# Side-chain replacements in an antibody Fv directed at a MafI family immunity protein

Target, a MafI family immunity protein from Candidatus Saccharibacteria: MSLTKAIQDYIDKSPYLTNIDVELATMFNDVGEWAVALEHICTILAANGCVLSSQEMAELESLIDKTKKIEYEDFDDAFLNAVKEVSNIHSSRTSV

Starting Fv: VH: QVQLVESGGGLVKPGGSLRLSCAASGFTFSSYAMTWIRQAPGQGLEWVSYISKGGGDTYYADSVKGRFTISRDNAKNSLFLQMNSLRVEDTAVYYCARRRGRVSLDVWGQGTTVTVSS VL: DIQMTQSPSSLSASVGDRVTITCRASQSIRYFFNWYQQKPGKAPKLLIYAAVILQSGVPSRFSGSGSGTDFTLTISSLQPEDFATYYCQQIFRGTPVTFGQGTRLEIK

Predicted structure:
Amino acid sequence: MSLTKAIQDYIDKSPYLTNIDVELATMFNDVGEWAVALEHICTILAANGCVLSSQEMAELESLIDKTKKIEYEDFDDAFLNAVKEVSNIHSSRTSV
Amino acid sequence: QVQLVESGGGLVKPGGSLRLSCAASGFTFSSYAMTWIRQAPGQGLEWVSYISKGGGDTYYADSVKGRFTISRDNAKNSLFLQMNSLRVEDTAVYYCARRRGRVSLDVWGQGTTVTVSS
Amino acid sequence: DIQMTQSPSSLSASVGDRVTITCRASQSIRYFFNWYQQKPGKAPKLLIYAAVILQSGVPSRFSGSGSGTDFTLTISSLQPEDFATYYCQQIFRGTPVTFGQGTRLEIK
């Protein structure tokens, strides 16, 4: 399965994204800006305090890992912070 | 910290040549396409040239095509602009800028001044 | 080529004012649109990318809206450090990029 298709499936299944966020993430993904698409998703998840299920978190981590291997891109500080914040929110829920 | 620093500007007569350099630090230079943007005194921003992350694709504004050559040395984290057959209308501050794909120019240097005058 | 037309060319405002700057593209560019701020003697700085997304480190009083052909930058409560020139930019095909002519925001 292509990275584009895998990211699009995650976007389409997400219950957390608004219509505009889906549109932006989809646009970035369509043009091969996979890291930007994932950054946008993570930023929204973190900003809204979204609590991901263990499956949703694992899927997100898998997409991030695949993107790193293919794009070979420096992730900026905003993206790294957003991922950390999403992960911290998830860990807090699972420890209760 | 992410930084771009231009150098090589100066005063030159019409028809002359200059080579601008841009030194990158704080990021993986070879992962980014790069751009030169210029700004004439009191004027707006004008795109000059683009080079892909590997150096294989280059593009130029019509106003500089055939006279300017963009290049990069990824081992030295350096971007260059060779400017030949300079004209008075090339007088500007020249910025190098980091290209984030098809999204933005997210990091800029402070610029180097080129003055072309008789 | 895609033309970017900014309005107004210059604007006078007071600290605390709400400020709106517009930009129009000559054809639809979807969300491939950016706003930059430039202070005198300084390089441009990215404020907003994809028309609506705030660049990291940019204060939340800045916002962008629009898509397609019509775009707006809003400063909700103007601060002394916001007096600058603002440029819009399209990146629809990646290259060439084009900038608007700029909007100079001055203290009243």

The target site combined a hydrophobic helical surface (I20, L24, M27, F28, V31, V36), neighboring carboxylates (E23, D30, E33, E39) and an acidic stretch from E73 to D77. VL initially covered much of the helical surface, CDR-H3 lay against target V31, E33, V36 and E39, and CDR-H1 met target Y72 and D74.

All structures and binding changes were computational predictions, and none was verified experimentally. Binder residues carry the prefix VH or VL, and numbering is sequential within each chain. Each design was made from and compared with the best one so far, termed the baseline.

## CDR-H3 and CDR-L1 at the helical surface

VH R102->T was predicted to be neutral and was not retained. Threonine kept the backbone hydrogen bond to target E33 and exchanged packing against V31 for further hydrogen bonding to E33, changes that may have offset each other.

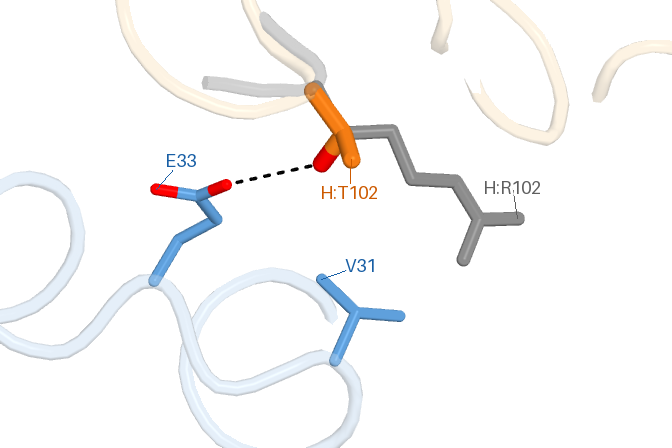
VH R102->T beside target V31 and E33, with the old side chain gray, the new one orange and target residues blue. Only one of the repeated predictions is pictured each time, with dashes for its possible hydrogen bonds; a bond that most other predictions lack is treated as absent in the text.

VL F32->I was predicted to be deleterious. The phenyl ring had spanned target M27 and V31, whereas isoleucine reached only M27, suggesting that the smaller, branched side chain covered this patch poorly. The backbone hydrogen bond from VH T28 to target D74 also disappeared.

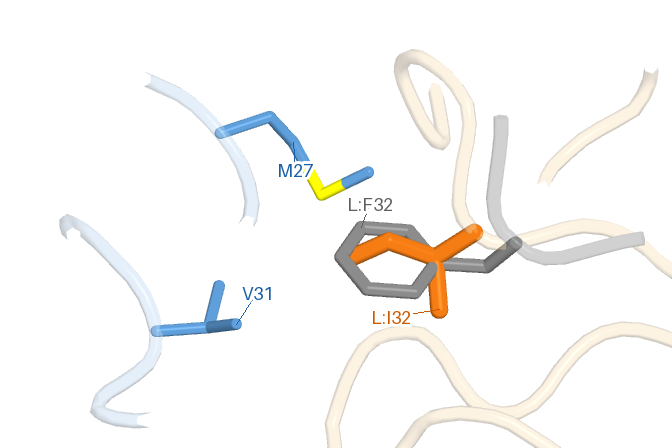
VL F32->I with target M27 and V31.

VL Y31->R was predicted to be beneficial and entered the baseline. Tyrosine had rested against target I20, E23, L24 and M27. Arginine kept the E23 and M27 contacts and formed a salt bridge with E23, so a long chain with a charged tip plausibly suited this edge of the hydrophobic patch. In addition, VL R30 paired with target D30, and VL V52 met target L24.

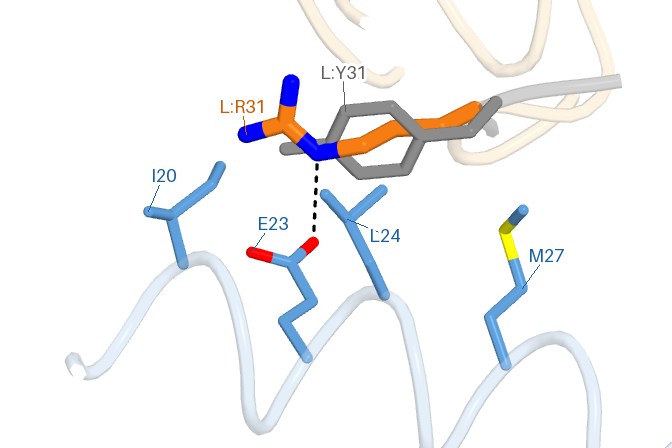
VL Y31->R with target I20, E23, L24 and M27.

## The acidic loop and the VL contact surface

The combination of VH S31->R, VL F32->Y and VL A50->T was predicted to be strongly deleterious. In the baseline, VH S31 had grazed target Y72, E73 and D74, VL F32 had covered M27 and V31, and VL A50 had contacted F28. The variant could not be placed reliably on the target. Crowding by the larger side chains was possible, but no single replacement could be blamed.

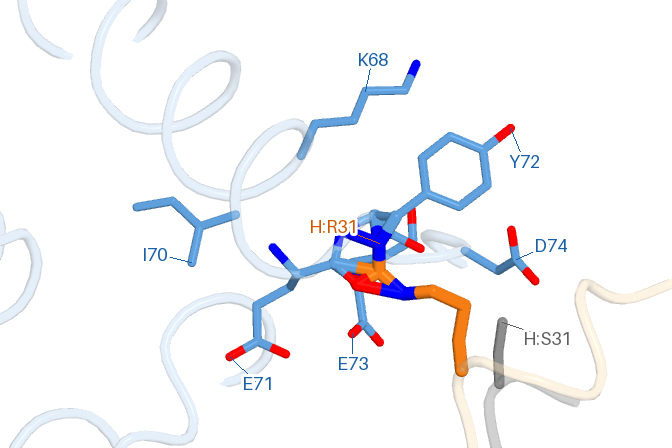
VH S31->R with target K68, I70, E71, Y72, E73 and D74.

For VH K53->R, the predicted effect was neutral, and lysine was kept. Lysine had made no persistent contact, while arginine formed a salt bridge with target E73, and VH S31 settled against target Y72. These added contacts brought no evident advantage.

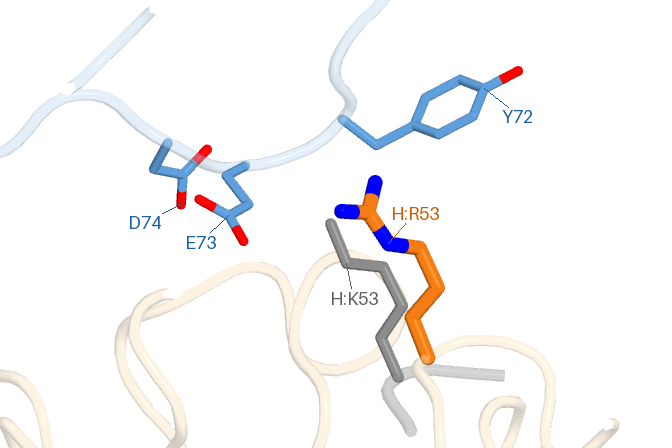
VH K53->R with target Y72, E73 and D74.

A design carrying VL R30->N, VL F32->L and VL Y49->G was predicted to be strongly deleterious, and it yielded no dependable model of the complex. VL R30 had contacted target M27 and paired with D30, VL F32 had covered M27 and V31, and the framework residue VL Y49 had lain against F28. Removing a charge and both rings probably stripped too much from the helical contact, although their effects were not separated.

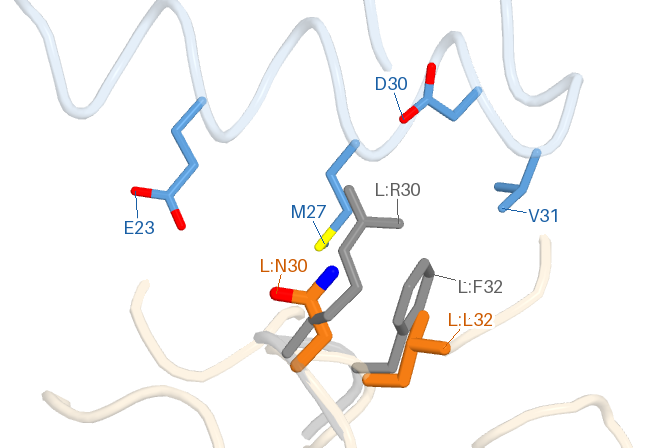
VL R30->N and VL F32->L, superimposed on the earlier design's pose, with target E23, M27, D30 and V31.

VH Y32->L was predicted to be neutral, leaving the baseline unchanged. Leucine lacked the hydrogen bond that tyrosine had made to the backbone of target D74 and only brushed that residue, so the bond appeared dispensable.

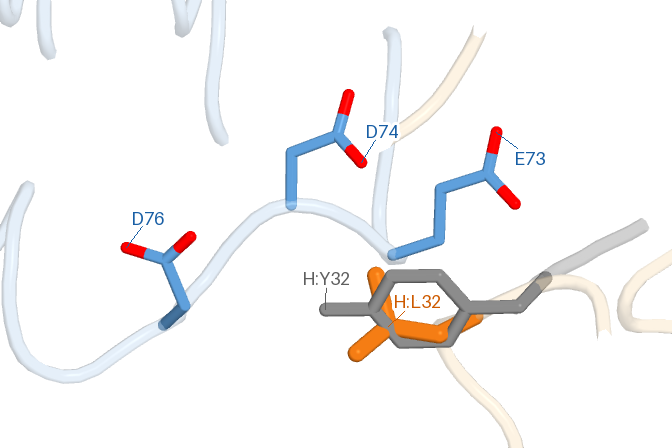
VH Y32->L with target E73, D74 and D76.

The prediction for VL Q55->G was also neutral, and it was not adopted. Neither residue engaged the target consistently. VL Y49 lost its contact with target F28 without apparent cost.

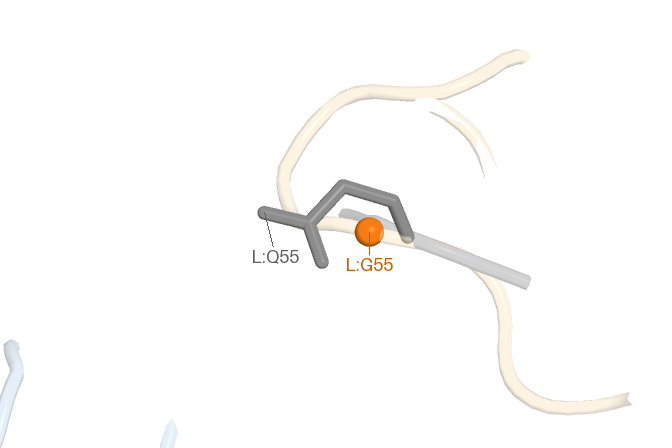
VL Q55->G, with no target residue near enough to be drawn.

## CDR-H3, CDR-H1 and CDR-L2

VH R100->K was predicted to be beneficial and was carried forward. Arginine had contacted target V36 and paired with E39, whereas lysine bridged both E39 and D76. VH K53 also gained a salt bridge to target E73, while VH Y32 lost its hydrogen bond to D74 and VL Y49 its contact with F28. The compact ammonium group may have fitted better between the carboxylates, though the surrounding shifts could also have contributed.

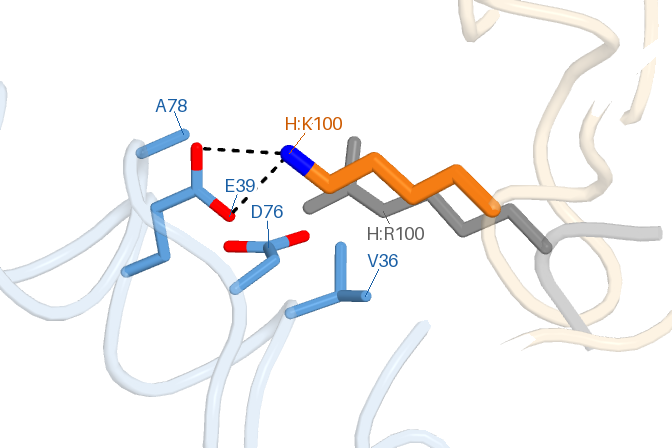
VH R100->K with target V36, E39, D76 and A78.

VH F27->M was predicted to be neutral, consistent with the absence of stable target contact for either side chain. Phenylalanine was kept.

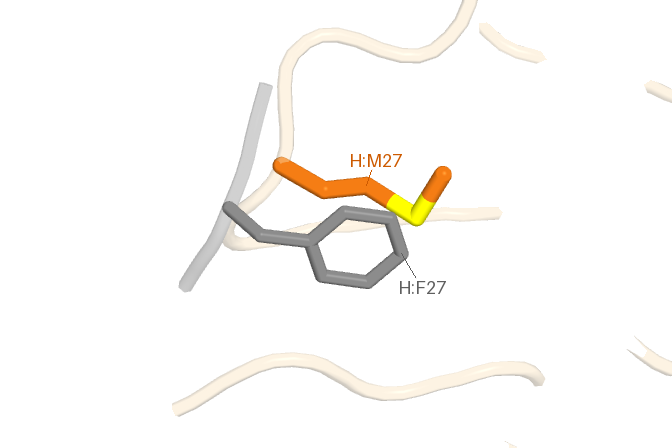
VH F27->M, with no target residue within drawing range.

Together, VH G101->A, VH S104->N and VL I53->V were predicted to be beneficial, and all three joined the baseline. VH A101 lightly touched target V36 as well as E33, which glycine had already grazed, and VH position 104 still made no steady contact. VL I53 had packed against target L24, F28 and H40, but valine only skimmed L24 and H40. VL A50 and VL V52 also lost their respective contacts with target F28 and L24.

Across the interface, VH T28 gained backbone and side-chain hydrogen bonds to target D77, and VH S31 packed against D76. The benefit may therefore have come from a reseating of the Fv on the acidic stretch, which could not be assigned to any one replacement.

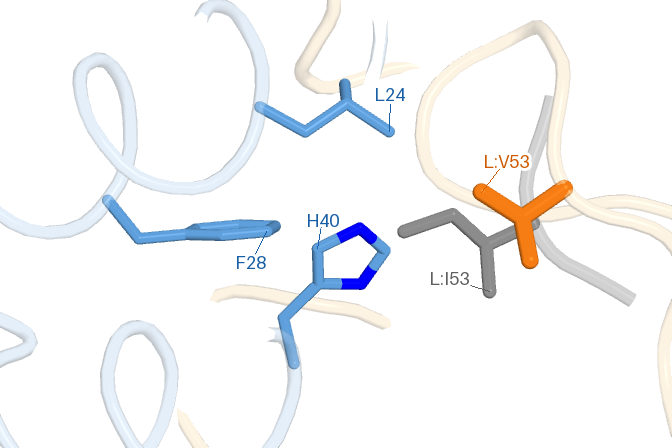
VL I53->V with target L24, F28 and H40.

## The target carboxylates and the loops facing them

VH K100->H was predicted to be deleterious. A hydrogen bond to target E39 replaced the salt bridges to E39 and D76 and the packing against D76. Histidine, being shorter and mostly uncharged at neutral pH, was presumably a poor partner for this acidic pair.

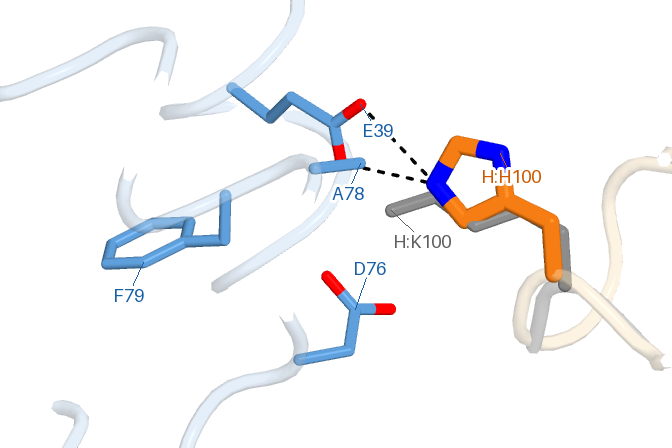
VH K100->H with target E39, D76, A78 and F79.

A deleterious effect was also predicted for VH S31->N. Serine had sat against target D76, whereas asparagine made only glancing contact with D74 and F75. VH T28 and VH Y32 lost their hydrogen bonds to target D77, suggesting that the larger side chain displaced CDR-H1. A new contact between VL R31 and target I20 did not compensate.

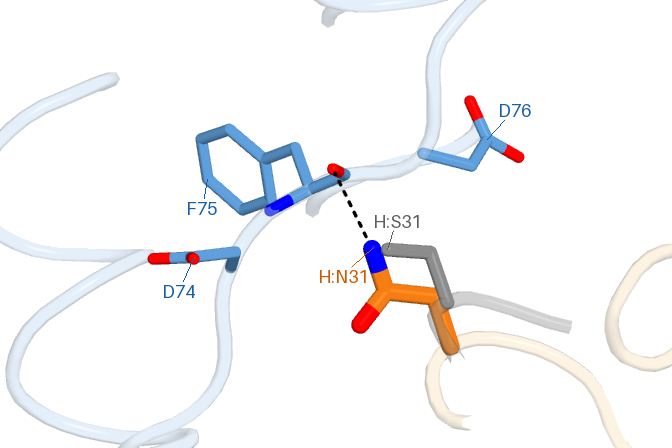
VH S31->N with target D74, F75 and D76.

Combining the reversions VH K100->R and VH A101->G with VL R30->K was predicted to be strongly deleterious. VH R100 still bridged target E39 and D76, so that pairing alone was not sufficient. VH G101 lost the light contact with target V36, and VL K30 lost the D30 salt bridge and scarcely reached M27.

VH T28 also released target D77, and VH S31 moved from D76 to the backbone of Y72. These changes in CDR-H1 and CDR-L1 probably outweighed new packing of VH V103 against target E33 and VL R31 against I20, but individual contributions remained unresolved.

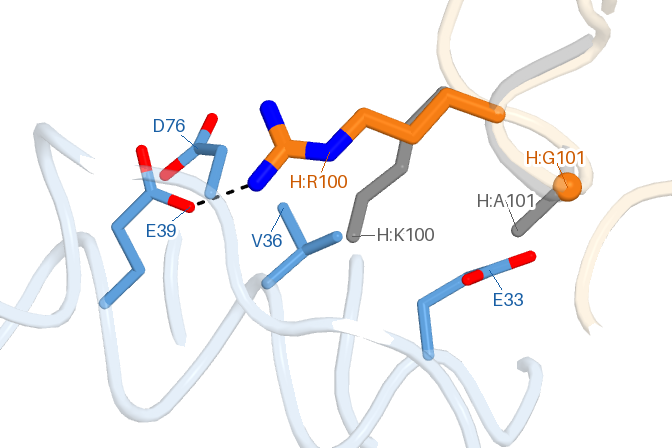
VH K100->R and VH A101->G, with the old binder superimposed on the new pose, beside target E33, V36, E39 and D76.

The design with VH K53->G, VL R30->H and VL F32->I was predicted to be strongly deleterious. Glycine gave up the salt bridge to target E73 and a hydrogen bond to the D74 backbone. Histidine lost the pairing with target D30 and most contact with M27. Isoleucine touched only M27, where phenylalanine had also covered F28 and V31, echoing its earlier behavior alone.

VH T28 and VH S31 again lost target D77 and D76. New polar contacts from VH R102 to target V31 and E33, and packing of VL V52 against L24, apparently could not offset losses on both chains.

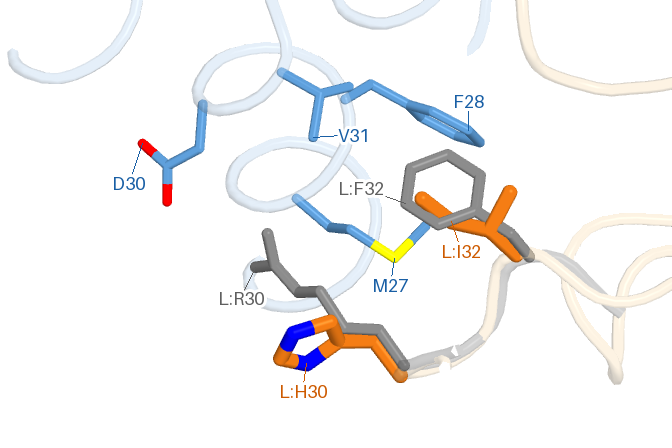
VL F32->I and VL R30->H with target M27, F28, D30 and V31.

Repeated on this baseline, VH Y32->L was again predicted to be neutral and was not retained. Leucine kept tyrosine's packing against target D76 but lost its packing and hydrogen bond at D77, and VH K100 no longer packed against D76. The aromatic side chain thus seemed unnecessary in either setting.

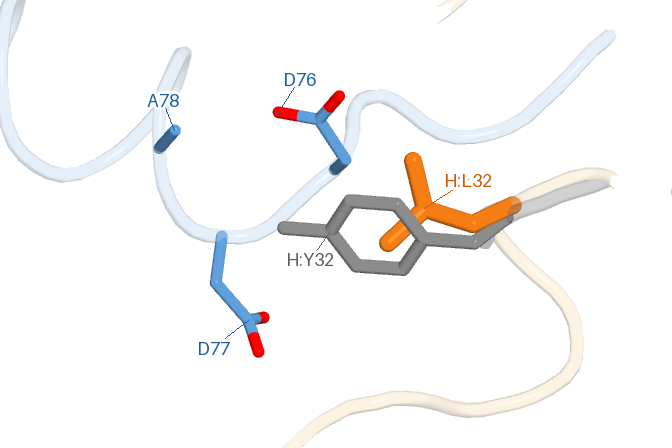
VH Y32->L with target D76, D77 and A78.

VH A101->K was predicted to be deleterious. Lysine packed against target E33 and V36, which alanine had only grazed, and formed a salt bridge with E73. However, VH K53 lost its own bridge to E73, and VH K100 lost its packing against D76. The added charge may have competed for a carboxylate that already had a partner.

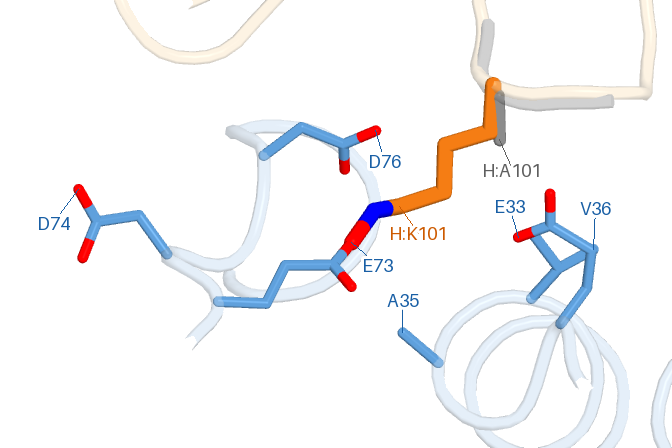
VH A101->K with target E33, A35, V36, E73, D74 and D76.

## The complete interface

The best design carried VH R100->K, VH G101->A, VH S104->N, VL Y31->R and VL I53->V. It was predicted to be far better than the starting Fv, and its interface was modelled with confidence.

Final Fv: VH: QVQLVESGGGLVKPGGSLRLSCAASGFTFSSYAMTWIRQAPGQGLEWVSYISKGGGDTYYADSVKGRFTISRDNAKNSLFLQMNSLRVEDTAVYYCARRKARVNLDVWGQGTTVTVSS VL: DIQMTQSPSSLSASVGDRVTITCRASQSIRRFFNWYQQKPGKAPKLLIYAAVVLQSGVPSRFSGSGSGTDFTLTISSLQPEDFATYYCQQIFRGTPVTFGQGTRLEIK

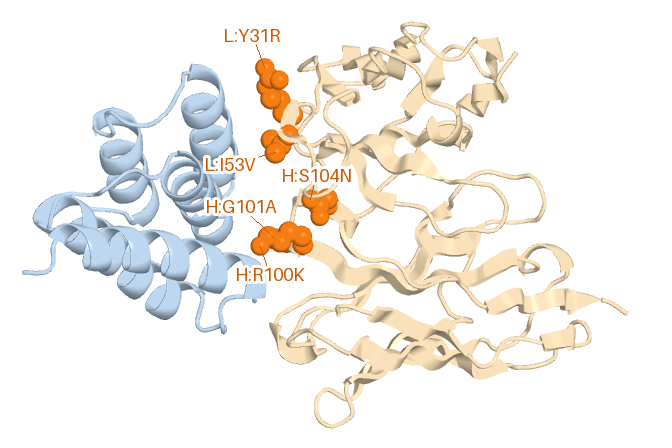
The final complex, with the target pale blue, the binder pale orange and side chains that differ from the start as orange spheres.

Overall, the predictions favored a hydrophobic center flanked by positive charges, each with its own acidic partners. At the center, the aromatic VL F32 covered target M27, F28 and V31, while VH V103, which was never varied, contacted F28 and V36. Arginine was favored over tyrosine at VL position 31, facing target E23, and lysine over arginine or histidine at VH position 100, between E39 and D76. VL R30 paired with target D30 and VH K53 with E73, although these pairings were removed directly only in combined designs. A small VH S31 accompanied the hydrogen bonds from VH T28 to target D77.

The replacements tried at VH positions 27, 32 and 102 and VL position 55 were tolerated. The predictions argued against exchanging the VL F32 ring for a smaller aliphatic group, enlarging VH S31, removing the charge at VH position 100, or adding a competing lysine at VH position 101.